The site on this bacterial PIN domain-containing protein poses a mixed chemical problem: its helices and loops set nonpolar side chains among lysines and glutamates. A binder has to cover the greasy surface while accommodating both kinds of charge.

Target sequence: MATYLDTNYLVRFLTKDIKVQAETAKKIIENDKIYIANIVLAEVVYILETHYKANKKELCNVLISLIKQPNVSTSSFVPLSLNIYKNERVSFYDSLLLAEVLNSKSQLKSFDKKLLKTHSKYK

Starting minibinder, 89 residues: MSEELEYNTLKLSVEIIAREAPRKPESKAKKELIELVSSYIDDSPYPEKKRIALEVLREVAEEAEKKGEEKALKILKEVIEELEEKLES

Structure prediction before any mutation:
């Protein structure tokens, strides 16, 4: 049975800005079987970039190392989405969409030429 | 937790404090860094935790120097010096 974490639980763990909450979150992440939902991951990216001013490269590095933990699970395409986000000028929401489309080997329709170009690059 | 995750979360946390340093007194920013690093060292099961903390601090200091973030750099150097003294004793 998986434990789902909300956005703030993850933010506390990753930033350690509120010590007591960071320690609480750390214990859960160390001892439980964790699932990170896509919407929570997207909110974490947004908050870390906009509130904490984390640069994109460092943000991706920390999230990649988190989801590599054997007790942490995500949708199967999330590692690809983080790689796309790290290396391409697309929003994280677009990187999630691209990764899901690529992982399912599906067709992508969009009016956004940049999105279609990025899709073709990773296809 | 893996060593990589410990390194990356510590680095992110140090960067956040360093980035905020210009907006607060130096003594407060230094205290926050010392508390963060001490908590990491107290809690980490890894025997190389003190070396990891130094590497993180040095890496963030190098980045601050490249960006010309003089206040952040000063505070980071002071914390590095204090940690190095503890390792020698």
């Amino acid at each position: 049975m998986a434990t789902y974490l909300d956005t703030n639980y993850l933010v506390r763990f990753l930033t350690k800005d509120i010590k007591v909450q960071a320690e609480t979150a750390k214990k859960i992440i160390e001892n439980d079987k964790i699932y990170i939902a896509n919407i929570v991951l997207a909110e974490v990216v947004y908050i870390l970039e906009t509130h904490y001013k984390a640069n994109k490269k460092e943000l991706c590095n920390v999230l990649i190392s988190l989801i590599k933990q054997p007790n942490v699970s995500t949708s199967s395409f999330v590692p690809l989405s983080l790689n796309i986000y790290k290396n391409e000028r697309v929003s994280f929401y677009d990187s999630l969409l691209l990764a899901e489309v690529l992982n399912s080997k599906s067709q992508l329709k969009s009016f956004d030429k940049k999105l279609l170009k990025t899709h073709s690059k990773y296809k | 937790m893996s060593e990589e995750l410990e390194y990356n979360t510590l680095k992110l946390s140090v960067e956040i404090i360093a980035r905020e340093a210009p907006r607060k007194p130096e003594s407060k920013a230094k205290k926050e860094l010392i508390e963060l690093v001490s908590s990491y060292i107290d809690d980490s099961p890894y025997p190389e935790k003190k070396r990891i903390a130094l590497e993180v601090l040095r890496e963030v200091a190098e980045e601050a120097e490249k960006k010309g973030e003089e206040k952040a750099l000063k505070i980071l150097k002071e914390v590095i010096e204090e940690l190095e003294e503890k390792l020698e004793s």

All structures and binding outcomes here come from computation, not measurement. Mutations are always in the binder, and the partners listed for a mutated residue are the target's. The starting design is the first lead.

## Candidate 1

E4N, N8Q, T9Y and S39V replace Glu4 (touching Ser65 and Lys68), Asn8 (Asn61, Val62, Ser65) and Thr9 (Phe13, Lys16) in helix 1, and Ser39 in helix 2 (grazing Lys19 and Glu23). The consequence for predicted complex formation is a large loss. No reliable pose emerges; tyrosine may be too bulky, but the mutations cannot be separated.

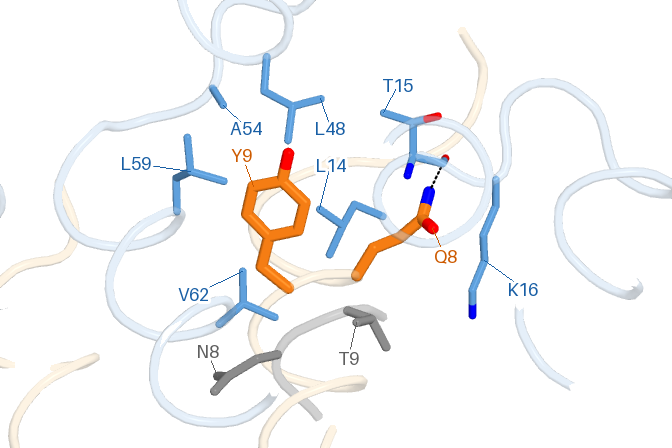
T9Y and N8Q near target Leu14, Lys16 and Val62, with old side chains gray, new ones orange and target residues blue. Dashes in these pictures mark polar contacts in a single prediction; only those that persist from model to model count as bonds in the text.

## Candidate 2

L5F, N8S, I16L and L36K alter Leu5 (against Phe13, Ser65, Leu66 and Gln69), Asn8 (Asn61, Val62, Ser65), Ile16 (Thr15, Tyr52) and Leu36 (Lys16). Predicted binding is far down versus the current lead. The pose is uncertain, though a lysine beside target Lys16 could be repulsive.

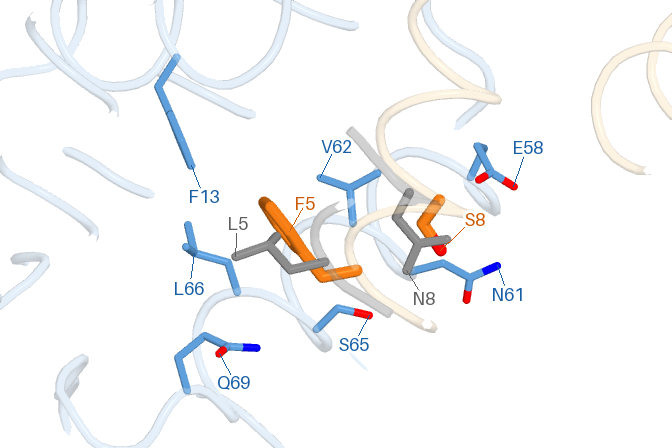
L5F and N8S near target Phe13, Val62 and Ser65.

## Candidate 3

When it comes to L5Q, L12S and I16P, which replace helix 1 residues resting on Phe13 and Leu66, Leu14 and Val62, and Thr15 and Tyr52 respectively, modelled binding gets much worse. No dependable pose results. Polar groups probably suit this greasy face poorly, and proline disrupts helices.

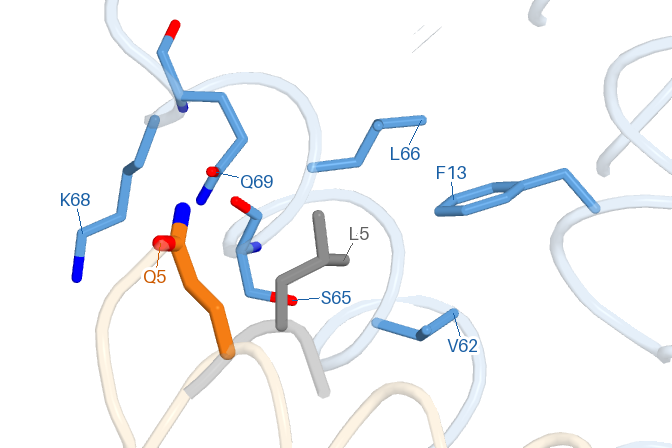
L5Q overlaid on the lead's pose, near target Phe13 and Leu66.

## Candidate 4

E4D, N8Q, R19H and D43W change Glu4 (salt-bridged to Lys68), Asn8 (hydrogen-bonded to Asn61 and Ser65), Arg19 (against Lys53) and Asp43 (near Glu23). The binder's predicted hold is weaker. His19 still meets Lys53 and Trp43 reaches Glu23, but Asp4 has no stable partner and Gln8 keeps only Ser65, which may explain the decline.

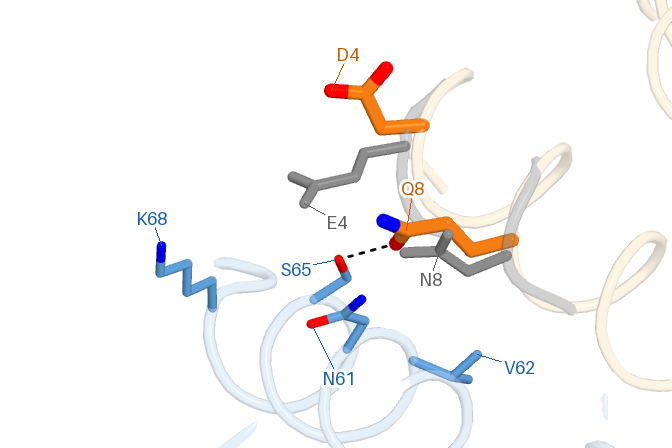
N8Q and E4D near target Asn61, Ser65 and Lys68.

## Candidate 5

E4L, L5Q and D43E replace Glu4 (paired with Lys68), Leu5 (against Phe13 and Leu66) and Asp43 (near Glu23). The computed result is a large loss in complex formation. The pose is unresolved, as in the earlier candidate with L5Q, casting suspicion on that mutation.

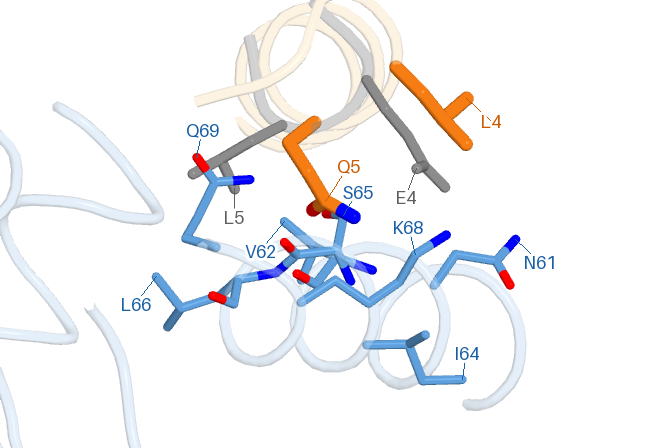
L5Q and E4L overlaid on the lead's pose, near target Ser65, Leu66 and Lys68.

## Candidate 6

E15N removes a helix 1 carboxylate lying close to Glu58. Predicted binding is up versus the current lead. Asn15 hydrogen-bonds to Glu58, so a neutral donor apparently turns repulsion into attraction. Binder Leu12 also settles against that glutamate, although binder Lys11 loses its salt bridge to it. E15N carries forward.

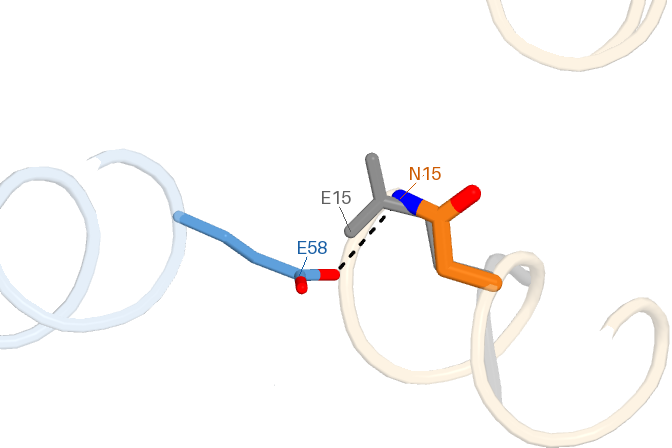
E15N beside target Glu58.

## Candidate 7

With K11M, L36F and D43E, at residues that graze Glu58, lean on Lys16 and now pair with Lys26 respectively, modelled binding stays about where it was. Met11 finds no lasting partner, while Phe36 and Glu43 preserve their predecessors' contacts, suggesting tolerant positions. The current lead stands.

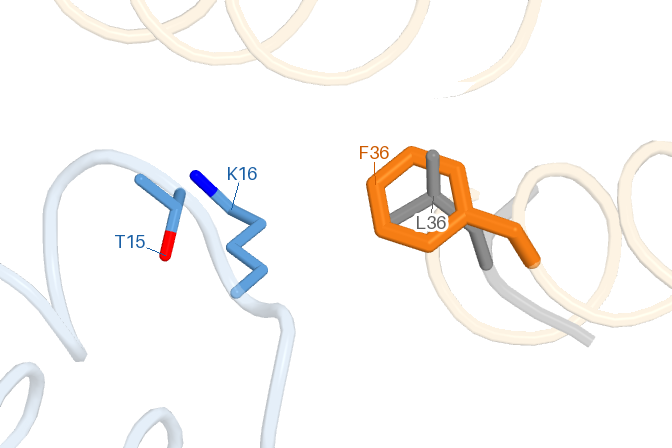
L36F near target Thr15 and Lys16.

## Candidate 8

Y7K, N8L, S39D and K86I change Asn8 (on Val62, hydrogen-bonded to Asn61 and Ser65), Ser39 (grazing Lys19 and Glu23) and two residues without steady contacts. The predicted hold is stronger. Leu8 gives up the hydrogen bonds and rests on Val62, while Asp39 forms a salt bridge with Lys19 despite nearby Glu23. Either nonpolar matching or charge pairing could be responsible. All four carry forward.

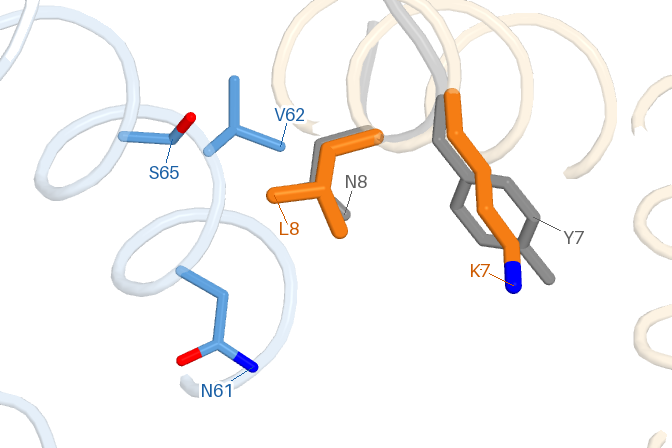
N8L and Y7K, with target Asn61, Val62 and Ser65.

## Candidate 9

R19K, E48R and K77E replace Arg19, hydrogen-bonded to the backbone of Tyr52 and Lys53, and two residues off the interface. Predicted complex formation shows essentially no difference. The new lysine keeps the bond to Lys53, so the one to Tyr52 seems dispensable. The current lead stays.

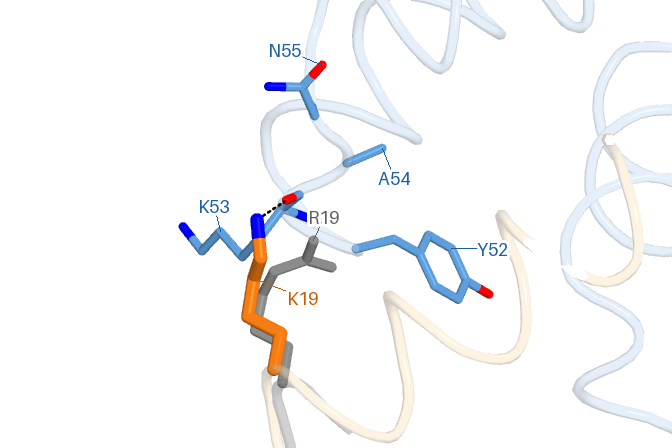
R19K near target Tyr52 and Lys53.

## Candidate 10

S13A, A29L and S38K change Ser13, hydrogen-bonded to the backbone of Leu14 and Thr15, and two helix 2 residues with no steady partner. Computed binding is up. Ala13 lies against Lys16, while Leu29 and Lys38 stay off the target. The contacts offer no clear explanation, though all three substitutions favor helix formation. They join the current lead.

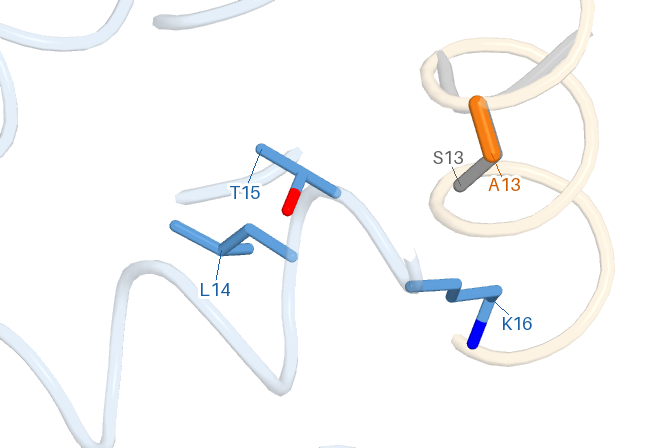
S13A near target Leu14, Thr15 and Lys16.

## Candidate 11

As for E4A, L8I and L36Q, at residues that brush Ser65, rest on Val62 and lean on Lys16 respectively, predicted binding gets worse. Ile8 touches Asn61 and Val62, and Gln36 hydrogen-bonds to the Lys16 backbone. These contacts do not explain the decline; isoleucine's branching or lost nonpolar surface at position 36 might.

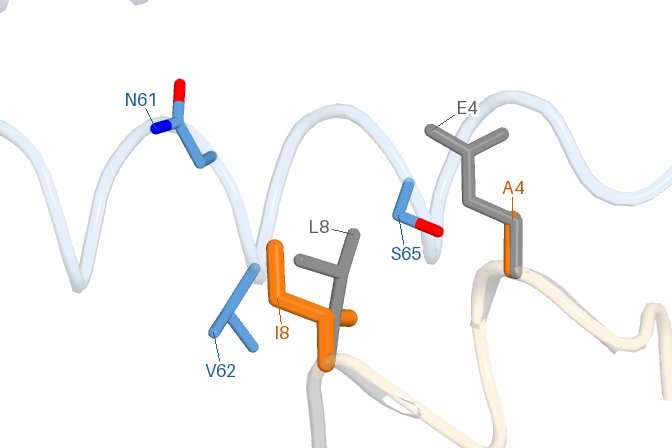
L8I and E4A near target Asn61, Val62 and Ser65.

## Candidate 12

L8F, L10Q, I16M and D43P replace Leu8 (on Val62), Leu10 (grazing Lys16), Ile16 (Thr15, Tyr52) and Asp43 (near Glu23). The modelled hold is much weaker. Phe8 reaches Leu48, Ala54 and Leu59, but the pose shifts: Met16 loses Thr15, and binder Met1 leaves Lys26 and Glu30. The ring may displace helix 1, and proline may distort helix 2.

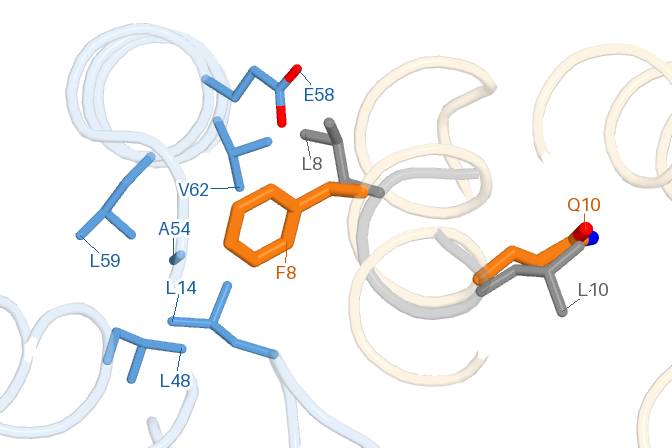
L8F and L10Q with target Leu48, Leu59 and Val62, the lead overlaid on the candidate's pose.

## Candidate 13

S2Y, E4Y and L5F put rings in place of Ser2 (hydrogen-bonded to Gln69), Glu4 (brushing Ser65) and Leu5 (Ser65, Leu66, Gln69). The predicted consequence is a large loss. Tyr2 bonds to Glu30 and Phe5 gains Phe13, but both abandon Gln69, and binder Met1 loses its packing. The added bulk probably unseats the N-terminus.

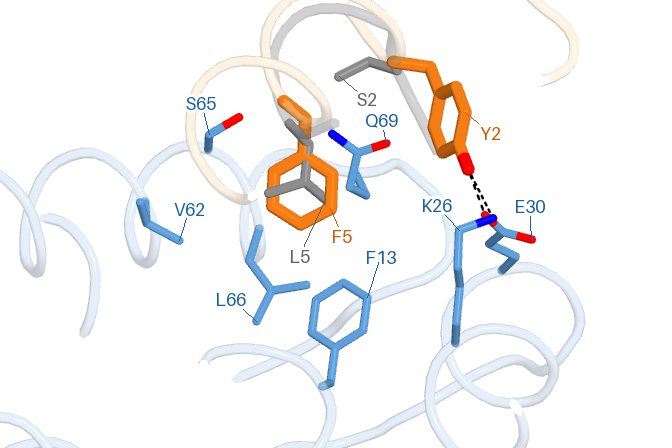
L5F and S2Y near target Phe13, Glu30 and Gln69.

## Candidate 14

T9F alone enlarges a helix 1 residue resting on Phe13. Predicted binding is far down versus the current lead. Phe9 adds Leu14, Val62 and Leu66, yet binder Ser2 loses Gln69 and binder Leu5 loses Leu66. The ring seems to crowd its neighbors out, consistent with the earlier T9Y candidate.

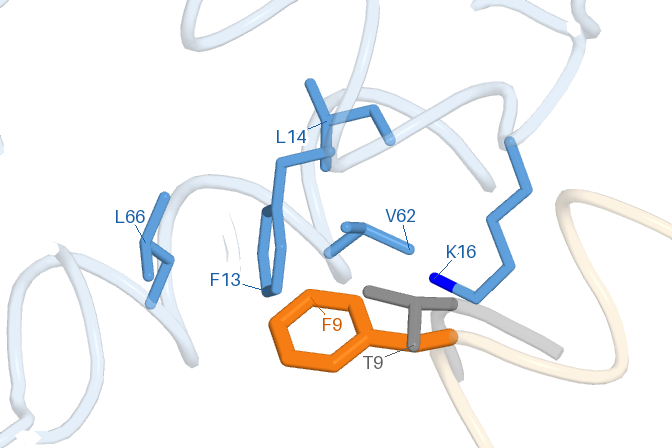
T9F among target Phe13, Leu14, Val62 and Leu66.

## Candidate 15

With L5V, L36F and D43E, replacing Leu5 (Ser65, Leu66, Gln69), Leu36 (Lys16) and Asp43 (near Glu23), computed binding gets much worse. Val5 and Phe36 keep the same partners, and Glu43 pairs with Lys26. Since candidate 7 tolerates L36F and D43E, valine is the likely cause, perhaps filling leucine's space poorly.

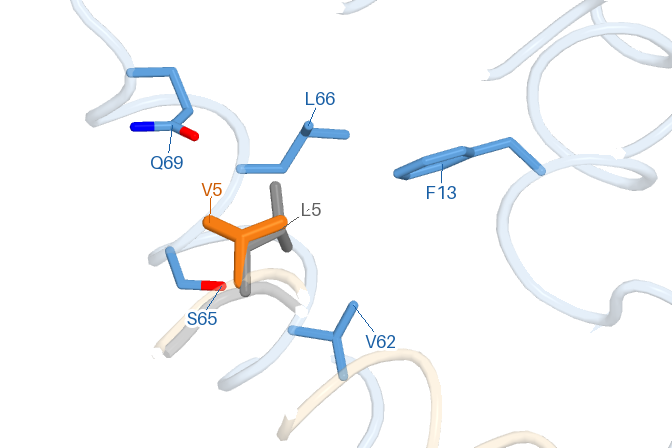
L5V near target Ser65, Leu66 and Gln69.

## Candidate 16

M1Y, L8F and L12M replace Met1 (Phe13, Lys26, Glu30), Leu8 (Val62) and Leu12 (Leu14, Glu58, Val62). The predicted hold is much weaker. Tyr1 only skims Gln69, Phe8 reaches Leu14 and Leu48, and Met12 moves to Thr15 and Tyr52. Binder Ser2 loses Gln69, suggesting that helix 1 is again unseated.

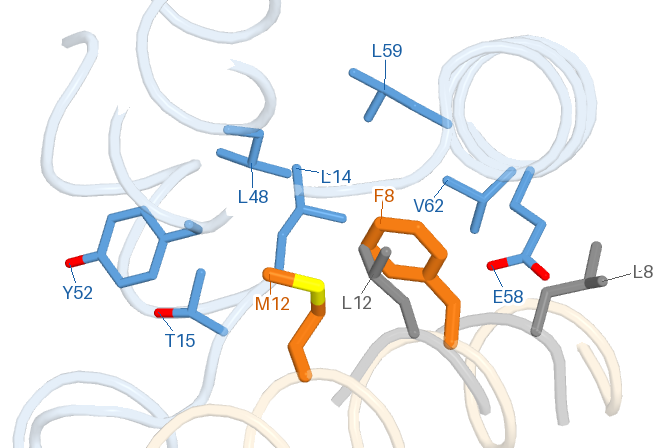
L8F and L12M near target Leu14, Leu48, Tyr52 and Val62.

## What the target wants

Candidate 10 is the best overall, with a confidently modelled interface and far better predicted binding than the start. It carries Y7K, N8L, S13A, E15N, A29L, S38K, S39D and K86I.

Final sequence: MSEELEKLTLKLAVNIIAREAPRKPESKLKKELIELVKDYIDDSPYPEKKRIALEVLREVAEEAEKKGEEKALKILKEVIEELEEILES

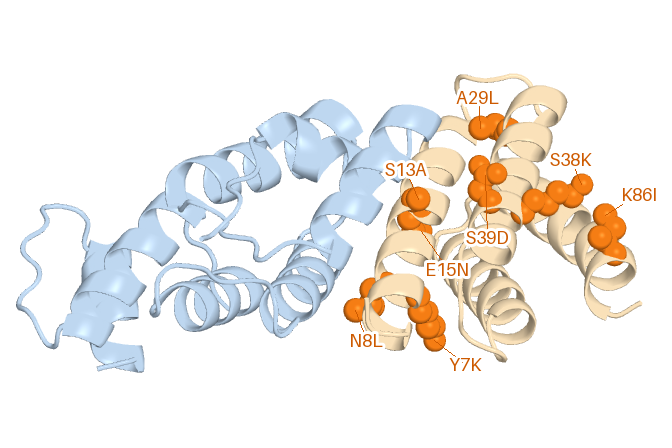
The final complex, target pale blue and binder pale orange, with side chains that differ from the start as orange spheres.

The predictions favor a helix 1 face of moderate-sized aliphatic residues: binder Leu5, Leu8, Leu12 and Ile16, covering target Leu66, Val62, Leu14 and Tyr52. They favor keeping binder Met1 and the small Thr9 against target Phe13, and binder Ser2 bonded to target Gln69.

Around this core, the clearest preference is for a neutral hydrogen-bond donor at binder position 15, facing target Glu58. Binder Ala13 and Leu36 beside target Lys16, a basic residue at 19 by target Lys53, and Asp39 paired with target Lys19 also fit, although none is tested alone.

The predictions disfavor an acid at position 15, aromatic rings at 5, 8 or 9, other departures from leucine at 5, and prolines within helices. Only positions 9 and 15 are isolated by single mutations. Extra contacts from a large side chain appear not to pay when they displace the rest of the helix.